User: How does a binder grip a helical surface where acidic and basic side chains sit side by side, with few hydrophobic ones among them? That is the problem posed by this site on a DUF1878 domain-containing protein from Bacillota.

The target sequence is: MEDKELLERLNFIEFRQRLLFENNSYSRLLFDHNITEKQSNRIYDLLDEYRNRIDNGEDVHHGSFEQSIYEIAPHKQGDYHFAEDVAQINHERGSYEEVFEQLYGDMPKFQNYMSNHKKD

The starting binder, a 120-residue nanobody, is: QVQLQESGGGLVQPGGSLRLSCAASGFTFEDYTMYWVRQAPEKGLEWVSTINWNGKTKAYKDSVKGRFTVSRDNAKNTLYLQMNSLKPEDAAQYYCATVEYIRGKRYEYRGQGTQVTVSS

Computed backbone of the complex, before any changes:
């Protein structure tokens, strides 16, 4: 095992320990799906990107968002439920709310959720 | 420590072109998503473009889409913005930026900027 690979494994273990300590819905999502710290940072970058596009009046679409999630975390390729959960759980915790709303807020499967979380 | 230095700005006529460069050091450039932002006089900071760590995913503000192209050369630790068909409303101080997340807290880094002036 190369020293670089060992260091990456140790960093992953440390990150997972932090996720267990934080113990909220989003940290649990990242833990349960084996997301690395690099991947987590890149997911935040993606959410920032979508926020910027929305703030500047661009229409955004969940298909492109989902493809970007798969590029960040290739082991989740095709797992659109994971991508939905990233956006939805952040919405639940008051983060990047407009991103979930613009990507998924009009979808029938989320209408009960939207009714219970009435945000502008 | 993170250092970003923009260059390539100048005075250009409407319809002209400029190529901005951003030299990066003090961090592992190829791991980070990079951003271009700009600020016109008496206006707030405005997002222009995003490019992910490996250069495969790019996003643009609607008003520059089709005219600007973001790219990166990870071997040279350099970010680029090719600006074509420049308009007076593109005149601004242009900054390259990156974001780091440490324990969920967002830290933004920007360079000193390079001035783009568009006038006849």
């Amino acid at each position: 095992m190369e020293d670089k690979e060992l260091l990456e494994r140790l960093n992953f273990i440390e990150f997972r320990q932090r996720l267990l300590f934080e113990n909220n819905s989003y940290s649990r999502l990242l833990f349960d799906h084996n997301i690395t710290e690099k991947q987590s940072n890149r997911i935040y970058d993606l959410l920032d990107e979508y926020r910027n596009r929305i703030d500047n009046g661009e229409d955004v679409h969940h298909g492109s968002f989902e493809q970007s999630i798969y590029e960040i975390a290739p082991h989740k390729q095709g797992d659109y439920h994971f991508a939905e959960d990233v956006a939805q759980i952040n919405h639940e915790r008051g983060s990047y709310e407009e991103v979930f709303e613009q990507l998924y807020g009009d979808m029938p499967k989320f209408q009960n959720y939207m009714s219970n979380h009435k945000k502008d | 420590q993170v250092q970003l230095q923009e260059s390539g700005g100048g005075l250009v006529q409407p319809g002209g072109s400029l190529r901005l460069s951003c030299a990066a050091s003090g961090f592992t450039f190829e791991d980070y998503t990079m951003y271009w932002v700009r600020q016109a006089p008496e206006k707030g900071l405005e997002w222009v473009s995003t490019i992910n760590w490996n250069g495969k995913t790019k996003a643009y503000k609607d008003s520059v889409k089709g005219r600007f192209t973001v790219s990166r050369d990870n071997a040279k630790n350099t970010l680029y913005l090719q600006m074509n068909s420049l308009k007076p409303e593109d005149a601004a101080q242009y900054y390259c930026a990156t974001v780091e997340y440490i324990r969920g807290k967002r830290y933004e880094y920007r360079g000193q900027g390079t001035q783009v002036t568009v006038s006849s």

Expert: It has to pair with those charged and polar groups well enough to make up for the water they lose. All structures and outcomes here are computed rather than measured, so they may be mistaken. Numbering runs sequentially along each chain, not by an antibody scheme. Each design is made from and compared with the best so far, called the parent sequence.

User: In the binder's CDR2, Asn52 only grazes target Glu71, while Lys56 packs against it. Would N52K/K56N be a step backward for this binder?

Expert: Yes, predicted binding worsens sharply. No reliable bound arrangement emerges, so there are no new contacts to interpret, and neither change can be blamed individually.

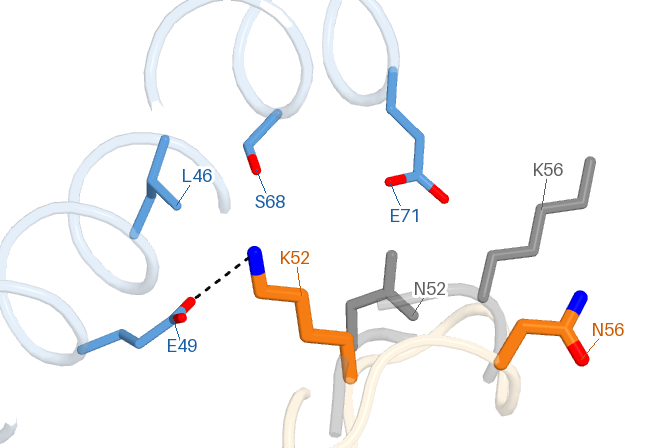
N52K/K56N, with old side chains in gray, new ones in orange, and target Leu46, Glu49, Ser68 and Glu71 in blue. Dashes in these pictures mark polar contacts in a single prediction; some don't hold up in repeat predictions, and the text doesn't count them.

User: Binder Trp53, also in CDR2, rests against target Arg42, Glu71 and Ile72. How does W53Y change affinity for the target?

Expert: It probably lowers it a great deal, and the prediction cannot place the binder with confidence. Tyrosine is still aromatic, but its single ring may be too small to span the three residues that the indole covers.

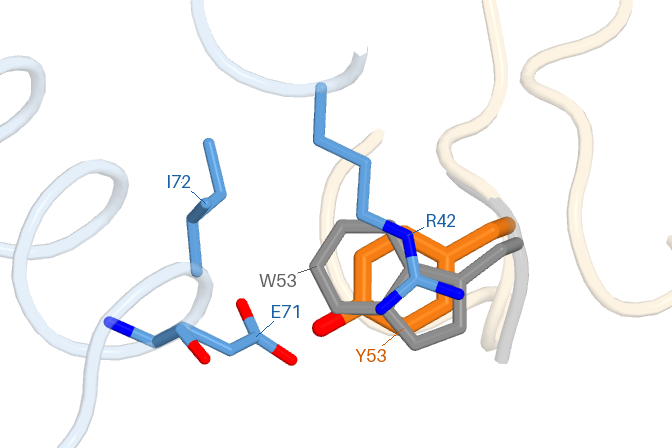
W53Y beside target Arg42, Glu71 and Ile72.

User: In CDR3, binder Tyr101 lies against target Asn41 and Tyr44 and hydrogen-bonds to Asp48. What does Y101V do to binding?

Expert: It weakens predicted binding. Valine keeps only the Asn41 contact. Binder Arg106 picks up packing with target Tyr44 and a salt bridge to Asp45, while binder Asp31 loses a backbone hydrogen bond to target Arg42. A short, branched side chain apparently cannot replace the ring's reach.

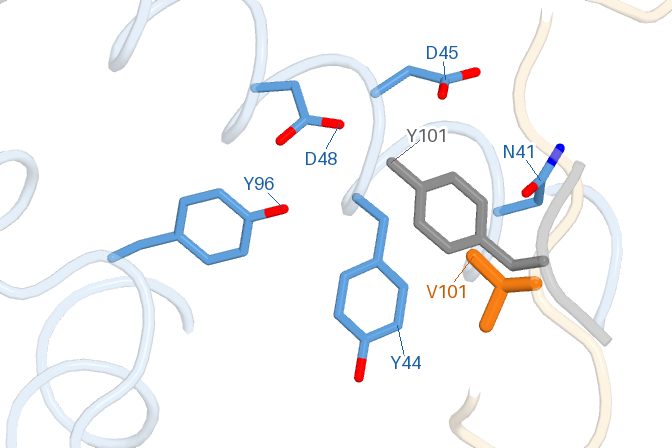
Y101V among target Asn41, Tyr44, Asp45, Asp48 and Tyr96.

User: Binder Thr57 in CDR2 makes only faint contact with target Ser68 and Glu71. How should the T57K design be ranked against the parent sequence in binding the target?

Expert: Far below it, by prediction, with no dependable model of the complex. A positive charge near a glutamate looks reasonable, and the contacts do not explain the loss.

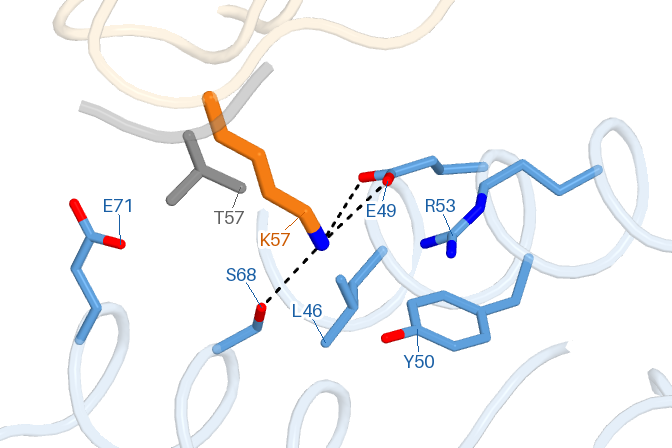
T57K with nearby target residues, including Glu49, Arg53, Ser68 and Glu71.

User: Binder Ala59 in CDR2 sits against target Glu49. Would A59Y be a step backward?

Expert: Yes, computed binding is much worse, and the binder's position becomes uncertain. A spot that suits a methyl group may have no room for a phenol ring.

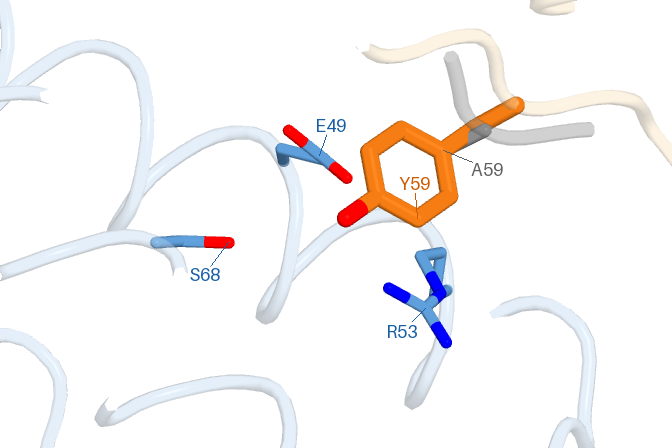
A59Y near target Glu49, Arg53 and Ser68.

User: Binder Thr50 in CDR2 just brushes the same target Glu49. How does T50Y change affinity?

Expert: It is expected to lower it greatly. No convincing complex forms in the model, perhaps because the bulky ring holds the two surfaces apart.

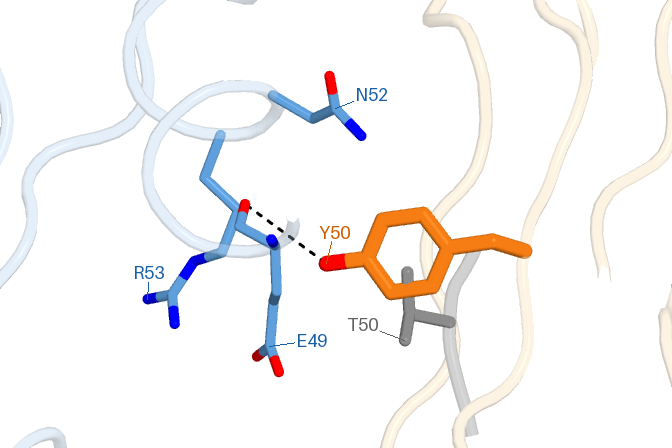
T50Y facing target Glu49, Asn52 and Arg53.

User: Back at binder Thr57, with its light touch on target Ser68 and Glu71, what does T57R do to binding?

Expert: It strengthens predicted binding, and T57R enters the parent sequence. The arginine forms salt bridges with target Glu49 and Glu71 and packs against Ser68, although packing is lost between binder Asp31 and target Lys38, and between binder Lys56 and target Glu71. Since lysine fares badly here, charge alone is an unlikely explanation. Arginine's broad guanidinium group may link two carboxylates in a way that lysine's single amine cannot.

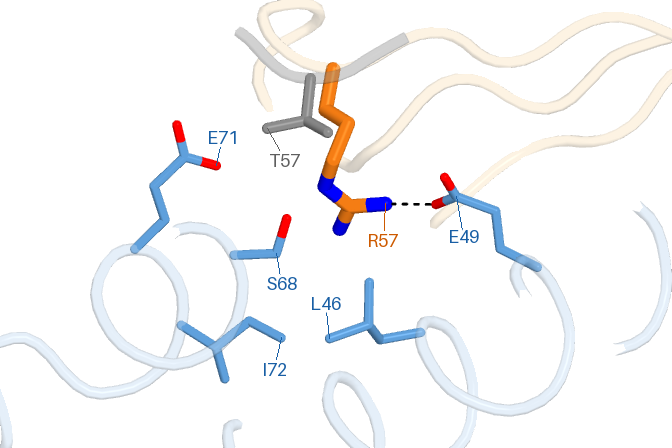
T57R among target Leu46, Glu49, Ser68, Glu71 and Ile72.

User: Binder Asn52 hardly reaches target Glu71. Where does N52R rank against the new parent sequence?

Expert: Below it in predicted binding. Arg52 makes salt bridges to target Glu49 and Glu71 and a hydrogen bond to Ser68, but binder Arg57 loses its bridge to Glu49. The two arginines probably compete for the same partners, so their benefits do not add up.

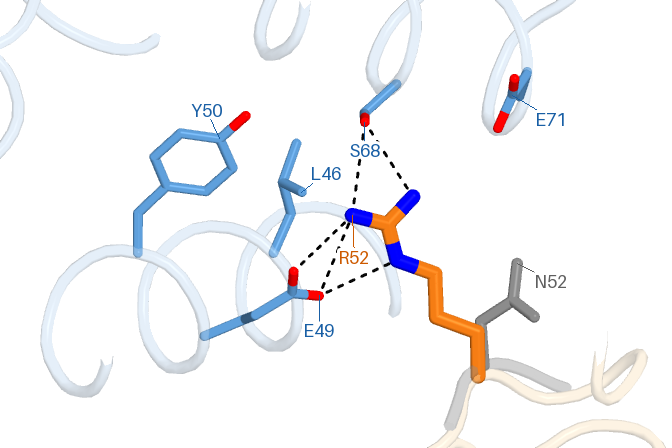
N52R with nearby target residues, including Glu49, Ser68 and Glu71.

User: In CDR1, binder Thr33 packs against target Asp45 and hydrogen-bonds to it. Would T33R set the binder back?

Expert: Yes, modelled binding worsens severely, leaving no trustworthy arrangement. Arginine complements the aspartate's charge, but it may be too long for a place where threonine already reaches the target.

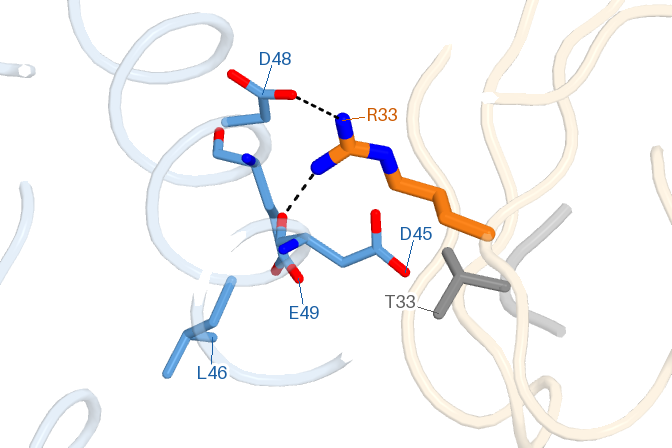
T33R near target Asp45, Leu46, Asp48 and Glu49.

User: Binder Asp31 in CDR1 has a salt bridge to target Lys38 and a backbone hydrogen bond to Arg42. How does D31E change affinity?

Expert: The prediction leaves it about unchanged, so Asp31 stays. Glutamate keeps the Lys38 bridge without the Arg42 hydrogen bond, which suggests that the charge matters more than the exact length.

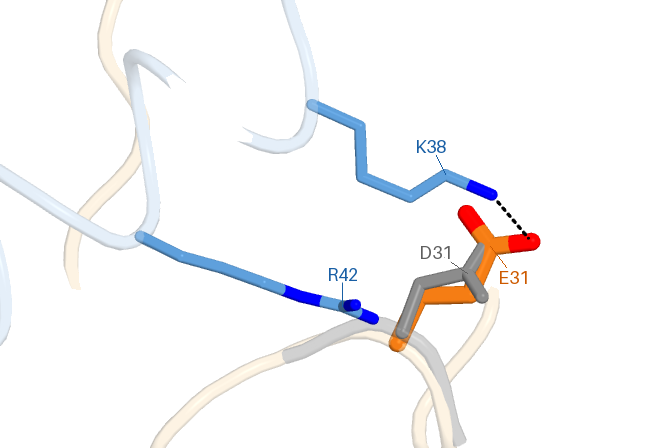
D31E beside target Lys38 and Arg42.

User: What does T33K do to binding, given that binder Thr33 has both packing and a hydrogen bond with target Asp45?

Expert: It greatly weakens computed binding, and the model settles on no clear complex. Together with T33R, this suggests that a long, positive side chain fits poorly here despite the acid nearby.

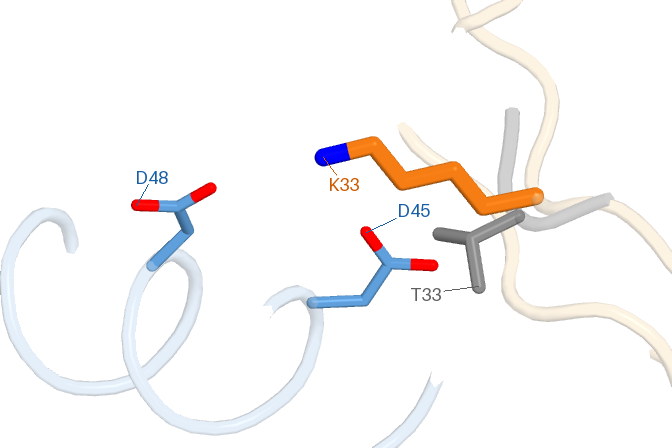
T33K beside target Asp45 and Asp48.

User: Binder Glu30 in CDR1 only skims target Arg42. How should E30D be ranked against the parent sequence?

Expert: Level with it in predicted binding, and the change is not kept. Aspartate makes the same marginal contact, so this position probably contributes little with either acid.

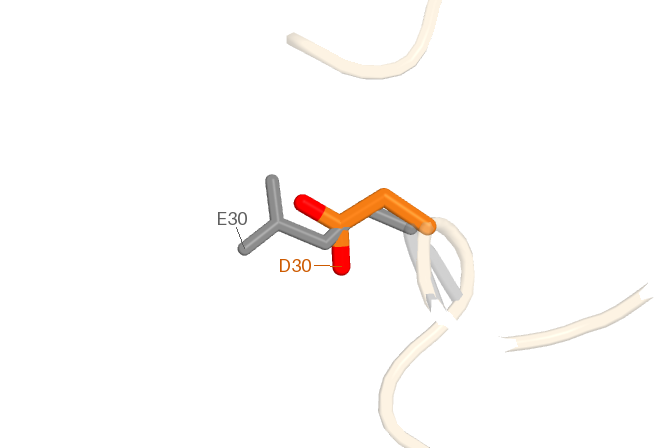
E30D, with no target residue close enough to be drawn.

User: Binder Tyr35 in CDR1 hydrogen-bonds to target Asp45. Would Y35N be a step backward?

Expert: No, it is a predicted step forward, and Y35N joins the parent sequence. Asn35 has no persistent contact with the target, while binder Asp31 regains its packing against target Lys38. Those contacts do not readily explain the gain, though a smaller side chain might let its neighbors settle more comfortably.

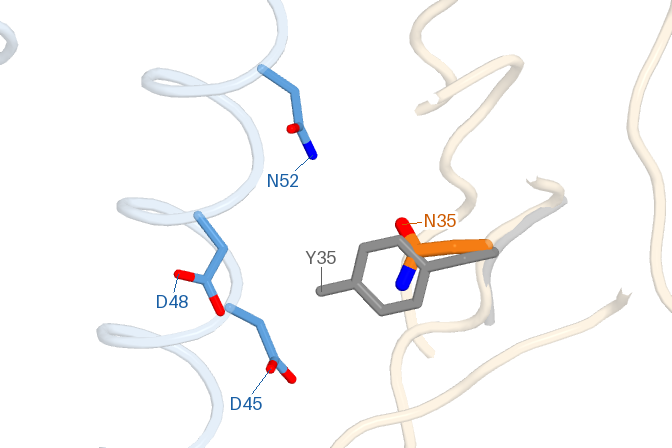
Y35N with target Asp45, Asp48 and Asn52.

User: Binder Arg106 in CDR3 forms a salt bridge with target Asp48. How does R106N change affinity?

Expert: It probably lowers it steeply, with no well-defined complex predicted. Asparagine is shorter and neutral, so the likely cause is the loss of a charge pair that anchors CDR3.

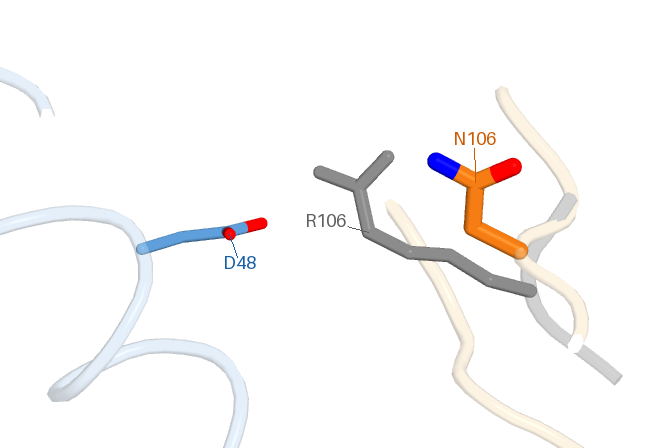
R106N opposite target Asp48.

User: Binder Thr33 still packs and hydrogen-bonds with target Asp45, and binder Tyr101 meets target Asn41 and Tyr44 while hydrogen-bonding to Asp48. What does T33Q/Y101F do to binding?

Expert: It strengthens modelled binding, and both changes pass into the parent sequence. Gln33 packs against target Asp45 and hydrogen-bonds to its backbone. Phe101 gives up the Asp48 bond but covers target Asn41, Tyr44 and now Asp45. Elsewhere, binder Arg57 recovers a bridge to target Glu71 that had lapsed and drops a hydrogen bond to Ser68, and binder Asp31 stops packing against target Lys38.

A neutral amide may fit where arginine and lysine do not, and the ring at 101 may matter more than its hydroxyl. Because the changes come together, neither can take the credit alone.

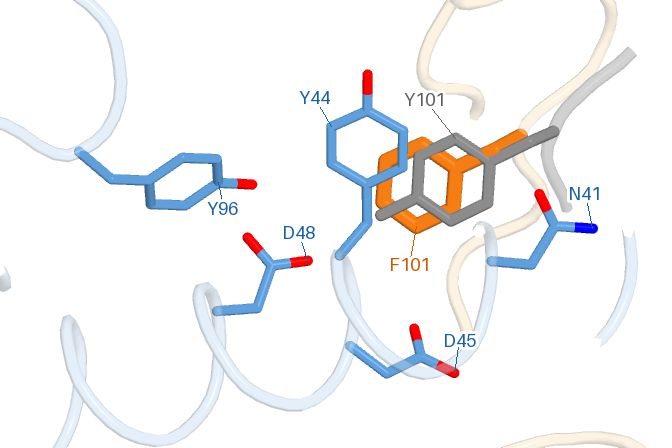
The Y101F change among target Asn41, Tyr44, Asp45, Asp48 and Tyr96.

User: Binder Arg103 in CDR3 lies against target Arg18, bringing two positive charges together. Where does R103Y rank against the parent sequence?

Expert: About level in computed binding, so Arg103 remains. Tyrosine keeps the packing with Arg18 and removes the like-charge pairing. That repulsion may cost little to begin with, perhaps because water screens it.

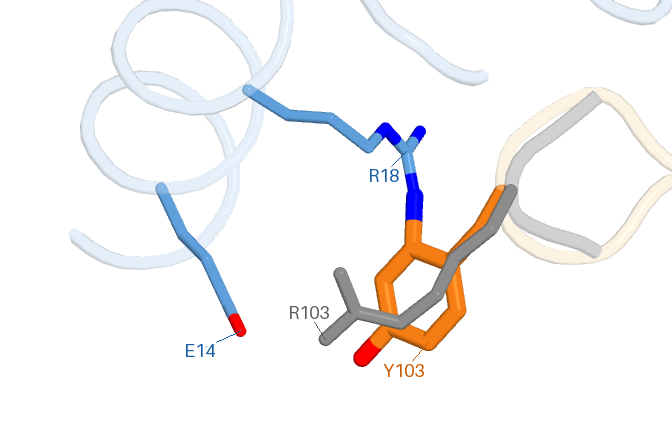
R103Y near target Glu14 and Arg18.

User: Binder Trp53 covers target Arg42, Glu71 and Ile72, and binder Phe101 covers target Asn41, Tyr44 and Asp45. Would W53E/F101M be a step backward?

Expert: Yes, a large one in the prediction, which yields no credible bound structure. Two aromatic surfaces disappear at once, and an acid is introduced near target Glu71. The W53Y result makes the loss of tryptophan a plausible cause, but the effect of methionine cannot be separated out.

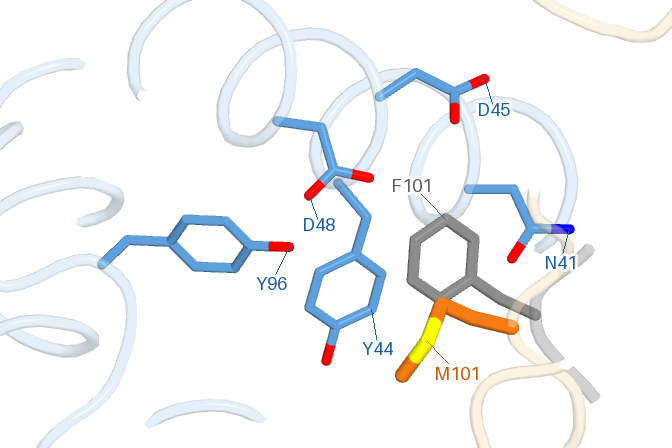
The F101M change, laid onto the earlier design's pose, with target Asn41, Tyr44, Asp45, Asp48 and Tyr96.

User: Binder Arg57 now rests on target Leu46 and bridges Glu49 and Glu71. How does R57G change affinity?

Expert: It is predicted to lower it sharply. Glycine makes no lasting target contact, so both salt bridges and the packing are gone. This supports the view that the arginine side chain is a major anchor.

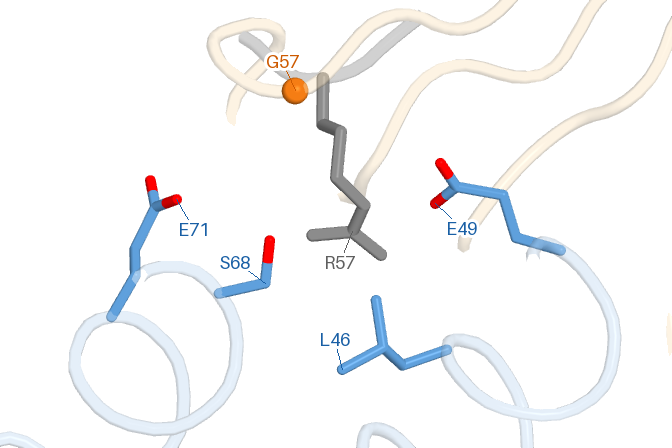
R57G with target Leu46, Glu49, Ser68 and Glu71.

User: In this parent sequence, binder Asp31 forms salt bridges with both target Lys38 and Arg42. What does D31P do to binding?

Expert: It weakens expected binding drastically, and the binder can no longer be placed reliably. Proline removes the charge that glutamate preserves and also restricts the backbone of CDR1. Either effect could be responsible.

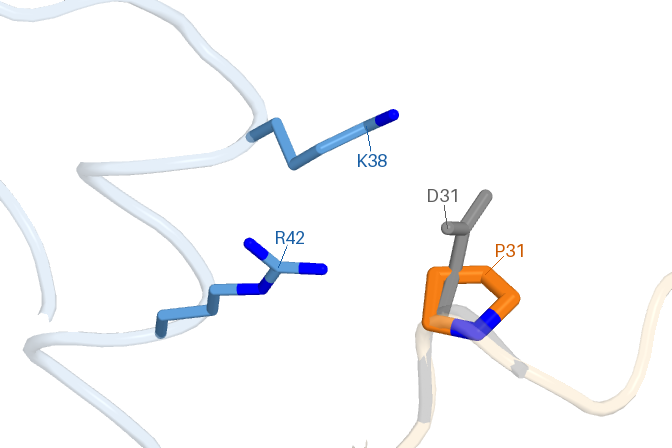
D31P, laid onto the earlier design's pose, with target Lys38 and Arg42.

User: Which design ranks best overall?

Expert: The one carrying T33Q/Y35N/T57R/Y101F. It is predicted to bind far better than the starting nanobody, with a confidently modelled interface.

Its sequence is: QVQLQESGGGLVQPGGSLRLSCAASGFTFEDYQMNWVRQAPEKGLEWVSTINWNGKRKAYKDSVKGRFTVSRDNAKNTLYLQMNSLKPEDAAQYYCATVEFIRGKRYEYRGQGTQVTVSS

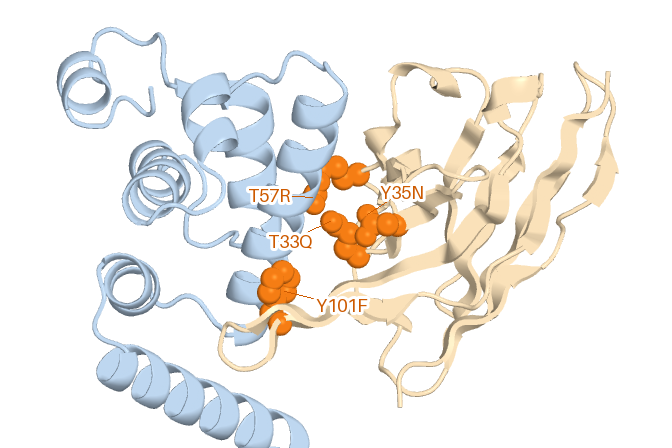
The whole final complex, with the target pale blue, the binder pale orange and the side chains that differ from the start as orange spheres.

User: What does this target want from a binder?

Expert: The predictions favor precisely placed charge pairs: binder Arg57 between target Glu49 and Glu71, binder Arg106 on target Asp48, and an acid at binder position 31 facing target Lys38 and Arg42. They also favor two aromatic surfaces, binder Trp53 across target Arg42, Glu71 and Ile72, and a ring at binder position 101 against target Asn41 and Tyr44.

Near target Asp45, the preferred binder residues are neutral and polar, with Asn35 ahead of tyrosine and Gln33 doing well alongside Phe101. The binder's framework adds Trp47 against target Asn52, Arg53 and Asn56, Lys61 bonded to target Asn56, and Lys65 paired with target Glu58, though no design tests their importance.

On the binder, the predictions argue against bulky rings at 50 and 59, long positive side chains at 33, lysine or glycine at 57, a competing arginine at 52, proline at 31, and shrinking Trp53 or Arg106. Opposite charge alone is not enough on this surface, where a side chain also seems to need suitable length, shape and an available partner.